The target was ubiquitin carboxyl-terminal hydrolase 14 from Rhabditomorpha.

Target sequence, possibly a single domain: MPVVNVKWGKEKYVVEVETSVPPEVFKTQLFTLTQVLPERQKVMVMGRILGDDSWEGITIKENMTIMMMGS

Starting nanobody, numbered sequentially along the chain: EVQLVESGGGLVQPGGSLRLSCAASGRTFGILLVGWFRQAPGKGRELVASITTVDDDTYYPDSVEGRFTISRDNAKRMVYLQMNSLRAEDTAVYYCAALLWEDTGSDYGYWGQGTQVTVSS

Here is the predicted structure of the unmutated complex.
């Protein structure tokens, strides 16, 4: 499981990402860390906004920076 | 109700440079993300650069990293793509696209008509 850096405003989180399950699980992890509900999150990976259902077109790499926006 | 218009495409020799411009109009306040995509004949659209309106964070795929630079001028409502060290494989129609905060999906919702870039000797 790759470990990534999630940036949310001034906050930074080190998170393990399980890509064998839908991205909704990752957004739920972010919810537990940030208290921003998954449906209010905009998670940017590789210049794209991460959907809930599929990692299609998304490659998660070790130490990648992922931006989360929302509140 | 965002409109995007690209300009700056043309014919250039390998190793040359071009600067593409994207003029945004309409409800531009709500733009979260602007991307440059390209589409070569017979291929799908490929993201080549993106920039956020929050922190001006940028992303580039490996194929253009170090050669392309996206920037924006918020006062002029412009986004630019500086393309250096151009290669034949960079030949494509280049599109500017925007994703708004209000968009509910993962897809860019607004697109320009495209500008042709041709890299040929």
């Amino acid at each position: 499981m790759p470990v990534v850096n999630v940036k949310w405003g001034k906050e930074k989180y080190v998170v393990e990402v399980e890509t064998s399950v839908p991205p909704e699980v990752f957004k739920t992890q972010l919810f537990t860390l940030t208290q921003v509900l998954p449906e209010r999150q905009k998670v940017m990976v590789m210049g794209r906004i991460l959907g809930d259902d599929s990692w299609e077109g998304i490659t998660i790499k070790e130490n990648m920076t992922i931006m989360m926006m929302g509140s | 109700e965002v409109q995007l218009v690209e300009s700056g495409g043309g014919l250039v020799q390998p190793g040359g440079s071009l600067r593409l411009s994207c003029a945004a109009s309409g409800r531009t306040f709500g733009i979260l993300l602007v991307g440059w995509f390209r589409q070569a004949p017979g291929k799908g659209r490929e993201l080549v650069a993106s920039i956020t309106t929050v922190d001006d964070d940028t992303y580039y795929p490996d194929s253009v990293e170090g050669r392309f630079t996206i920037s924006r001028d918020n006062a002029k409502r412009m986004v630019y793509l500086q393309m250096n060290s151009l290669r034949a494989e960079d030949t494509a129609v280049y599109y500017c696209a925007a994703l708004l905060w209000e968009d509910t999906g993962s897809d860019y919702g607004y697109w320009g008509q495209g500008t042709q870039v041709t890299v040929s000797s």

All structures and binding effects described here were computed, and none was measured in an experiment.

## Candidate 1: CDR2 and Tyr108

The first candidate combined T52P, V54Y and D57E in CDR2 with Y108H in CDR3. The binder's Thr52 had rested on target Met44, Val54 had grazed Met69, Asp57 had touched Met67 and formed a salt bridge with Lys7, and Tyr108 had hydrogen-bonded to the Gly47 backbone. Computed binding went down sharply. The model found no reliable placement, so no single change could be blamed.

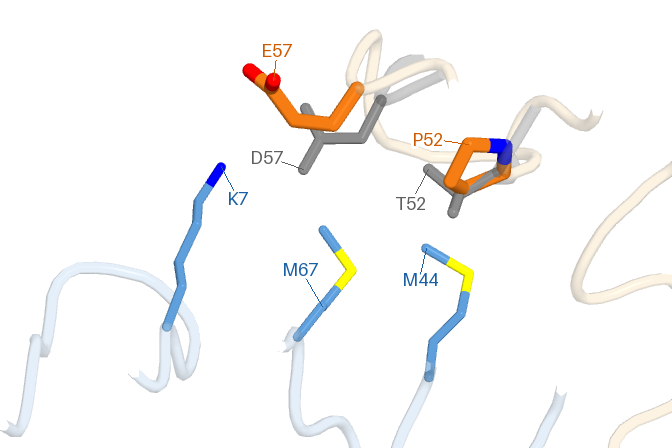
D57E and T52P are overlaid on the parent's pose near target Lys7, Met44 and Met67, with old side chains gray, new ones orange and target residues blue. The close-ups each come from a single predicted structure, whose polar contacts are dashed; the discussion ignores those that don't recur across predictions.

## Candidate 2: Thr52, Asp57 and Leu99

T52V and D57Y altered the same CDR2 contacts with target Met44, Lys7 and Met67, while L99R replaced a CDR3 leucine lying against target Ile49. The candidate ranked about level with the parent sequence and was not kept. Val52 reached Met69 as well as Met44, and Tyr57 held Met67 without the salt bridge. Arg99 still met Ile49 but sat near the like-charged Lys42. Added nonpolar contact may have offset poorer electrostatics.

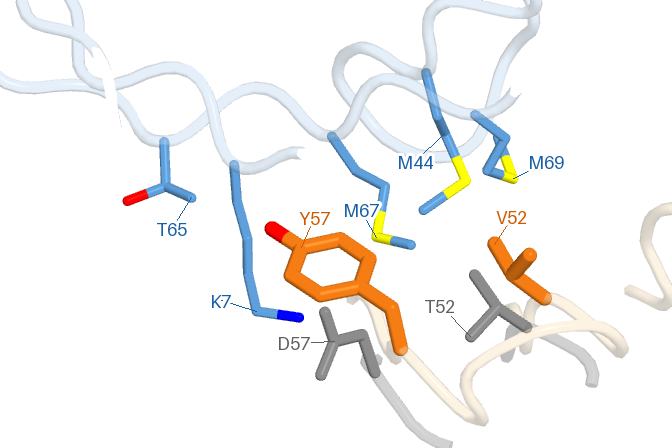
T52V and D57Y are shown with target Lys7, Met44, Met67 and Met69.

## Candidate 3: Leu99

L99I alone moved the branch point of the side chain touching target Ile49. Computed binding went up, and this became the parent sequence. Ile99 stayed on Ile49, while in CDR1 Leu32 gained target Met44 and Leu33 lost Met44 and Ile49. Isoleucine's shape may have seated the loops better, though the contacts did not clearly explain the gain.

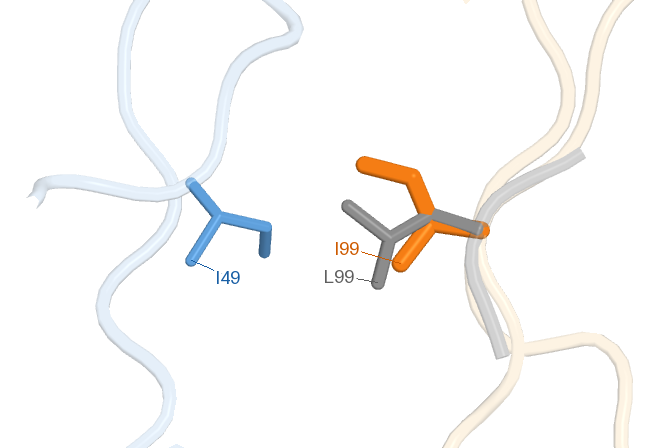
L99I is shown beside target Ile49.

## Candidate 4: Leu32, Thr52 and Tyr108

L32M, T52M and Y108S touched all three CDRs. Leu32 had leaned on target Lys42 and Met44, Thr52 had met Met44, and Tyr108 had bonded to the Gly47 backbone. By the model, this candidate was far less likely to bind. No dependable complex emerged. Serine was probably too short to replace tyrosine's hydrogen bond, although either methionine could also have interfered.

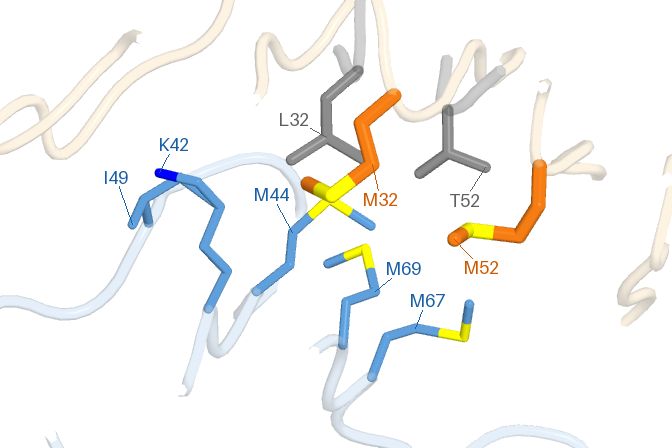
L32M and T52M appear with target Lys42, Met44, Ile49, Met67 and Met69.

## Candidate 5: Asp57, Ile99 and Gly109

Next came D57Y, I99K and G109K. In the parent sequence, Asp57 touched target Met67, Ile99 touched Ile49, and Gly109 in CDR3 had no lasting partner. Computed binding was essentially unchanged, and the parent sequence stayed. Tyr57 spanned Met44 and Met67, Lys99 kept Ile49, and Lys109 made no steady contact. Like arginine, lysine may have used its hydrocarbon stem to cover Ile49.

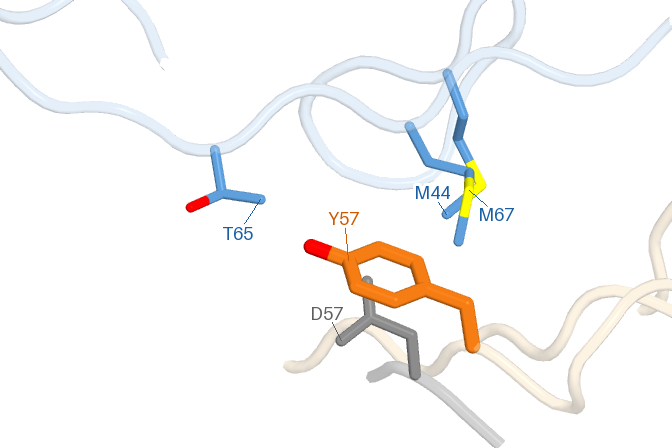
D57Y is shown with target Met44, Thr65 and Met67.

## Candidate 6: CDR2 and CDR3

S50R and Y59E in CDR2 accompanied D103N and Y108E in CDR3. Ser50 had brushed target Gly47, Tyr59 had covered Met46 and Gly47, Asp103 had made a backbone hydrogen bond to Lys42, and Tyr108 had bonded to Gly47. The result ranked far lower, and the model could not settle on a binding arrangement. Replacing two aromatic rings with carboxylates plausibly suited this uncharged stretch of target loop poorly.

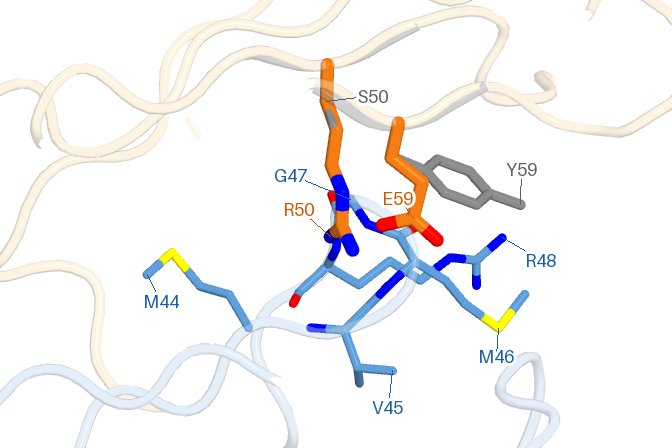
Y59E and S50R are overlaid on the parent's pose beside target Met44 through Arg48.

## Candidate 7: Val34, Thr52 and Gly109

This candidate carried V34M in CDR1, T52I and G109S. Of the old residues, only Thr52 had steadily touched the target, at Met44. The model judged the candidate more likely to bind, and all three changes entered the parent sequence. Ile52 contacted both Met44 and Met67, while Met34 and Ser109 had no regular partners. Target Gly47 now met binder Leu33 instead of Tyr59. A larger, nonpolar residue plausibly suited the methionines, but T52I was not tested alone.

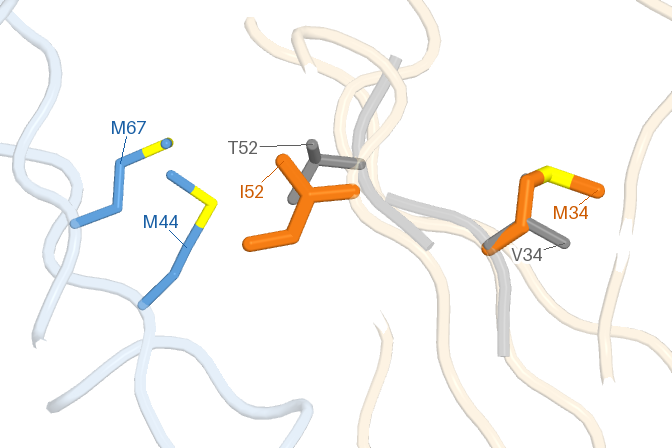
T52I and V34M appear with target Met44 and Met67.

## Candidate 8: Asp55, Ser106 and Tyr108

D55L replaced a CDR2 aspartate paired with target Lys7, S106L a CDR3 serine against Ile49, and Y108Q the tyrosine bonded to Gly47. Computed binding fell steeply, leaving no trustworthy structure of the complex. Leucine could not form the salt bridge, and glutamine may have missed the hydrogen bond, so both polar anchors were possibly lost together.

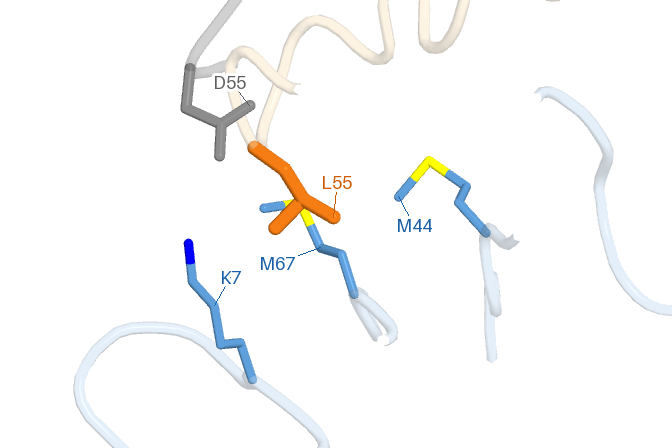
D55L is overlaid on the parent's pose near target Lys7, Met44 and Met67.

## Candidate 9: Leu33 and CDR3

L33R came with I99T, G105Y and D107G. Leu33 had lain against target Gly47 and Arg48, and Ile99 against Ile49. Gly105 had only skimmed Ile49, and Asp107 had no steady contact. The candidate ranked far below the parent sequence and could not be placed with confidence. Repulsion between binder Arg33 and target Arg48 was one possible cause, and a reshaped CDR3 another.

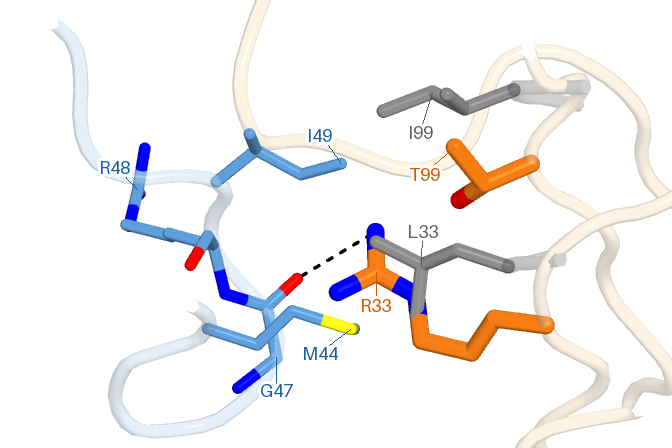
L33R and I99T are shown with target Met44, Gly47, Arg48 and Ile49.

## Candidate 10: CDR1 and Asp107

G30S and L32V in CDR1 were joined by D107E. Leu32 had contacted target Lys42 and Met44, whereas Gly30 and Asp107 had no consistent partners. Computed binding rose, and all three changes were carried forward. Val32 settled on target Met69, which binder Val54 no longer touched, while Ser30 and Glu107 made no stable contact. The smaller valine may have fitted better, though indirect effects of the other changes remained possible.

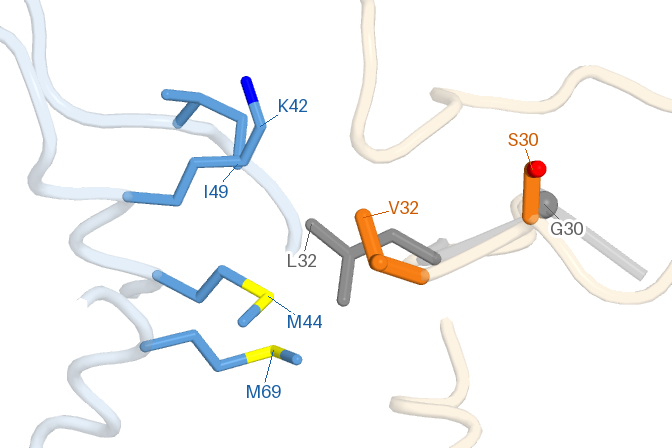
L32V and G30S appear with target Lys42, Met44, Ile49 and Met69.

## Candidate 11: Tyr59

The single change Y59Q exchanged the ring lying on target Met46 for a polar amide. Binding became much less likely, by the model. Gln59 still reached Met46, and binder Leu33 even gained target Met44 and Ile49. The kind of contact therefore seemed to matter: an aromatic face offers methionine a broad surface that flexible glutamine lacks.

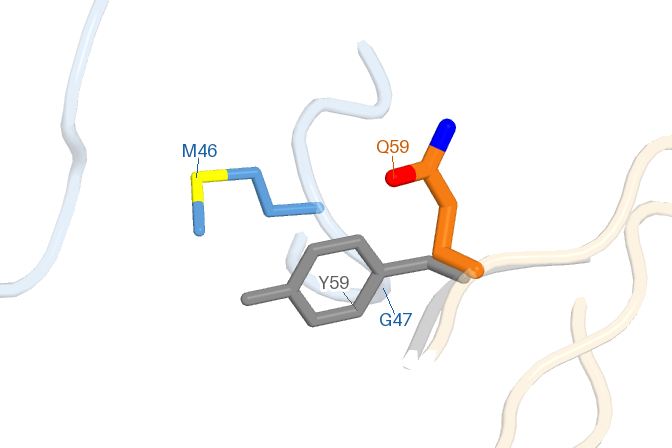
Y59Q is shown beside target Met46 and Gly47.

## Candidate 12: Tyr59 and CDR3

Y59F was combined with W101I, D103S and S106I. Tyr59 had touched target Met46, and Ser106 had touched Ile49. Trp101 had covered Lys42, Met69 and Gly70 and, like Asp103, made a backbone hydrogen bond to Lys42. This candidate ranked higher and became the parent sequence.

The new residues kept those contacts except Gly70, and binder Leu33 gained target Met44. Phe59 suggested that the ring could serve without its hydroxyl, and the backbone bonds tolerated new side chains. No one change could be credited with the gain.

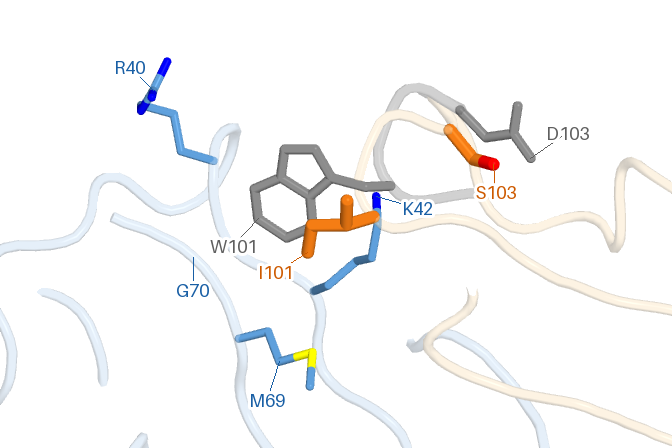
W101I and D103S appear with target Arg40, Lys42, Met69 and Gly70.

## Candidate 13: Asp55

D55H alone replaced the aspartate that formed a salt bridge with target Lys7. A large drop in computed binding followed. His55 lay against Met67 instead, binder Val54 lost Met67, and Ile101 lost its backbone bond to Lys42. Histidine, being mostly neutral, probably could not substitute for the negative charge facing Lys7.

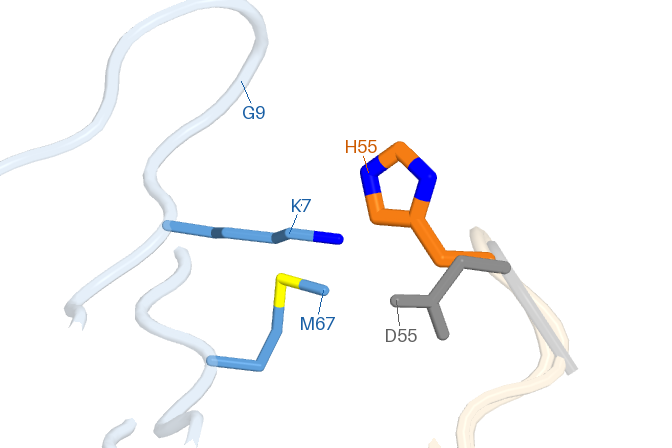
D55H is shown with target Lys7, Gly9 and Met67.

## Candidate 14: CDR1, Asp55 and Ile106

The changes were V32L, L33I, D55E and I106S. Val32 had met target Met69, Leu33 had met Met44 and Gly47, Asp55 had paired with Lys7, and Ile106 had rested on Ile49. The model ranked this combination much lower. Glu55 preserved the salt bridge, Leu32 added Met44 and Ser106 kept Ile49, but Ile33 lacked the Gly47 contact. Binder Val54 again lost Met67, and Ile101 its bond to Lys42. Keeping the charge was apparently insufficient when several side-chain shapes shifted.

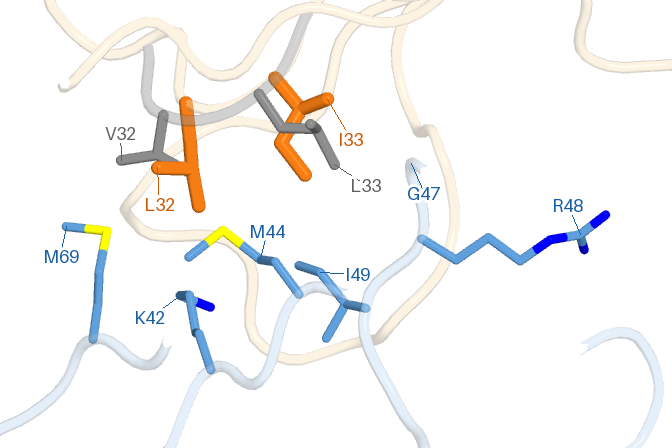
L33I and V32L appear with target Lys42, Met44, Gly47 and Met69.

## Candidate 15: CDR1 and CDR3

S30G, M34V, I101W and I106S restored four starting residues. Ser30 and Met34 had no steady target contacts, Ile101 had engaged Lys42 and Met69, and Ile106 had touched Ile49. Computed binding went down. Trp101 lay on Met69 and Gly70 but lost both packing and hydrogen bonding with Lys42, while Ser106 retained Ile49. Isoleucine may have fitted position 101 better here, though the other reversions could have contributed.

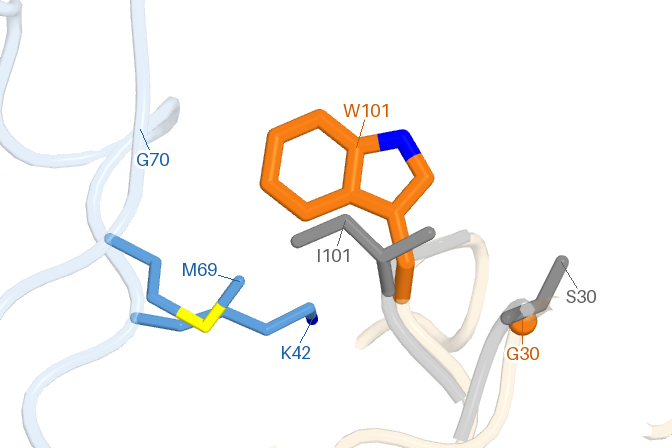
I101W and S30G are shown with target Lys42, Met69 and Gly70.

## Candidate 16: CDR2 and Ile106

V54I, D55I, F59I and I106P replaced residues contacting target Met67, Lys7, Met46 and Ile49, respectively. The model rated this candidate far less likely to bind and gave it no convincing position on the target. Losing the acid at 55 and the ring at 59 had each been costly alone, so both were likely causes. Proline may also have distorted CDR3.

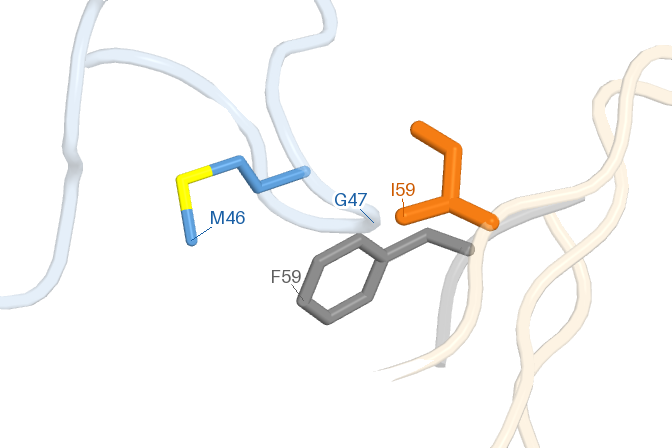
F59I appears beside target Met46 and Gly47.

## Candidate 17: Ile106

I106T put a smaller, more polar residue where isoleucine had touched target Ile49. Computed binding held about steady, and the parent sequence was retained. Thr106 kept the Ile49 contact, although binder Ile101 lost its backbone bond to Lys42. Neither that bond nor a fully nonpolar residue at 106 appeared essential.

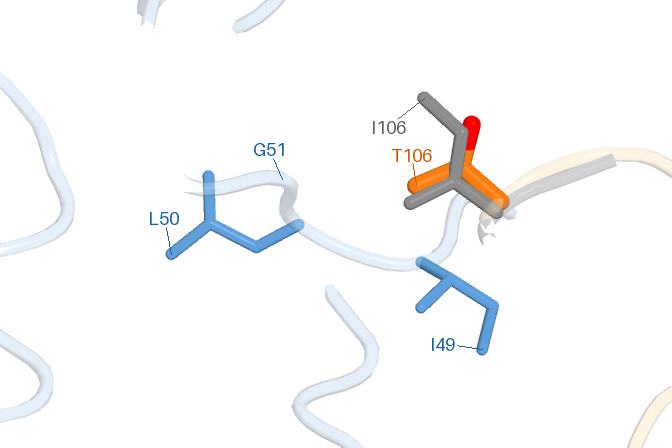
I106T is shown with target Ile49, Leu50 and Gly51.

## The final design and what the predictions favored

Candidate 12 was the best overall and ranked far higher than the starting nanobody. It carried G30S, L32V, V34M, T52I, Y59F, L99I, W101I, D103S, S106I, D107E and G109S.

Final sequence: EVQLVESGGGLVQPGGSLRLSCAASGRTFSIVLMGWFRQAPGKGRELVASIITVDDDTFYPDSVEGRFTISRDNAKRMVYLQMNSLRAEDTAVYYCAAILIESTGIEYSYWGQGTQVTVSS

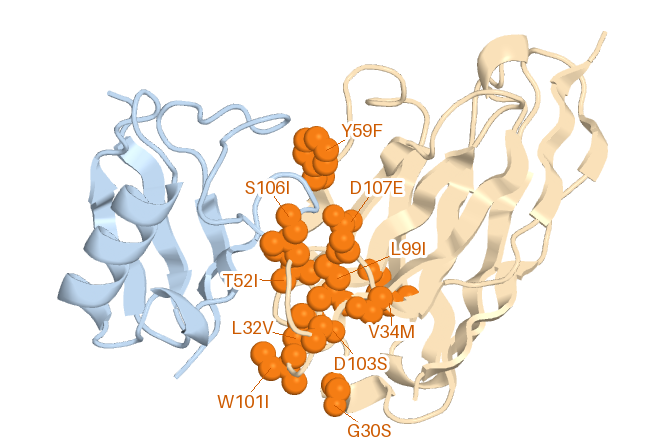
The final complex is shown with the target pale blue, the binder pale orange and side chains that differ from the start as orange spheres.

The predictions favored compact nonpolar side chains over the target's strand methionines, Met44, Met67 and Met69, supplied by binder Val32, Leu33, Ile52, Val54 and Ile101. On the neighboring target loop, they favored an aromatic ring at binder position 59 against Met46 and isoleucine at 99 against Ile49, with framework Leu47 resting on Gly47. Position 106 accepted isoleucine or threonine.

The favored polar contacts were binder Asp55 with target Lys7, Tyr108 with the Gly47 backbone, and backbone bonds from positions 101 and 103 to Lys42. The clearest changes to avoid were removing the charge at 55 or the ring at 59, each very costly alone in the model. Tyr108 also looked worth preserving: every candidate that replaced it ranked far lower, although it was never changed by itself.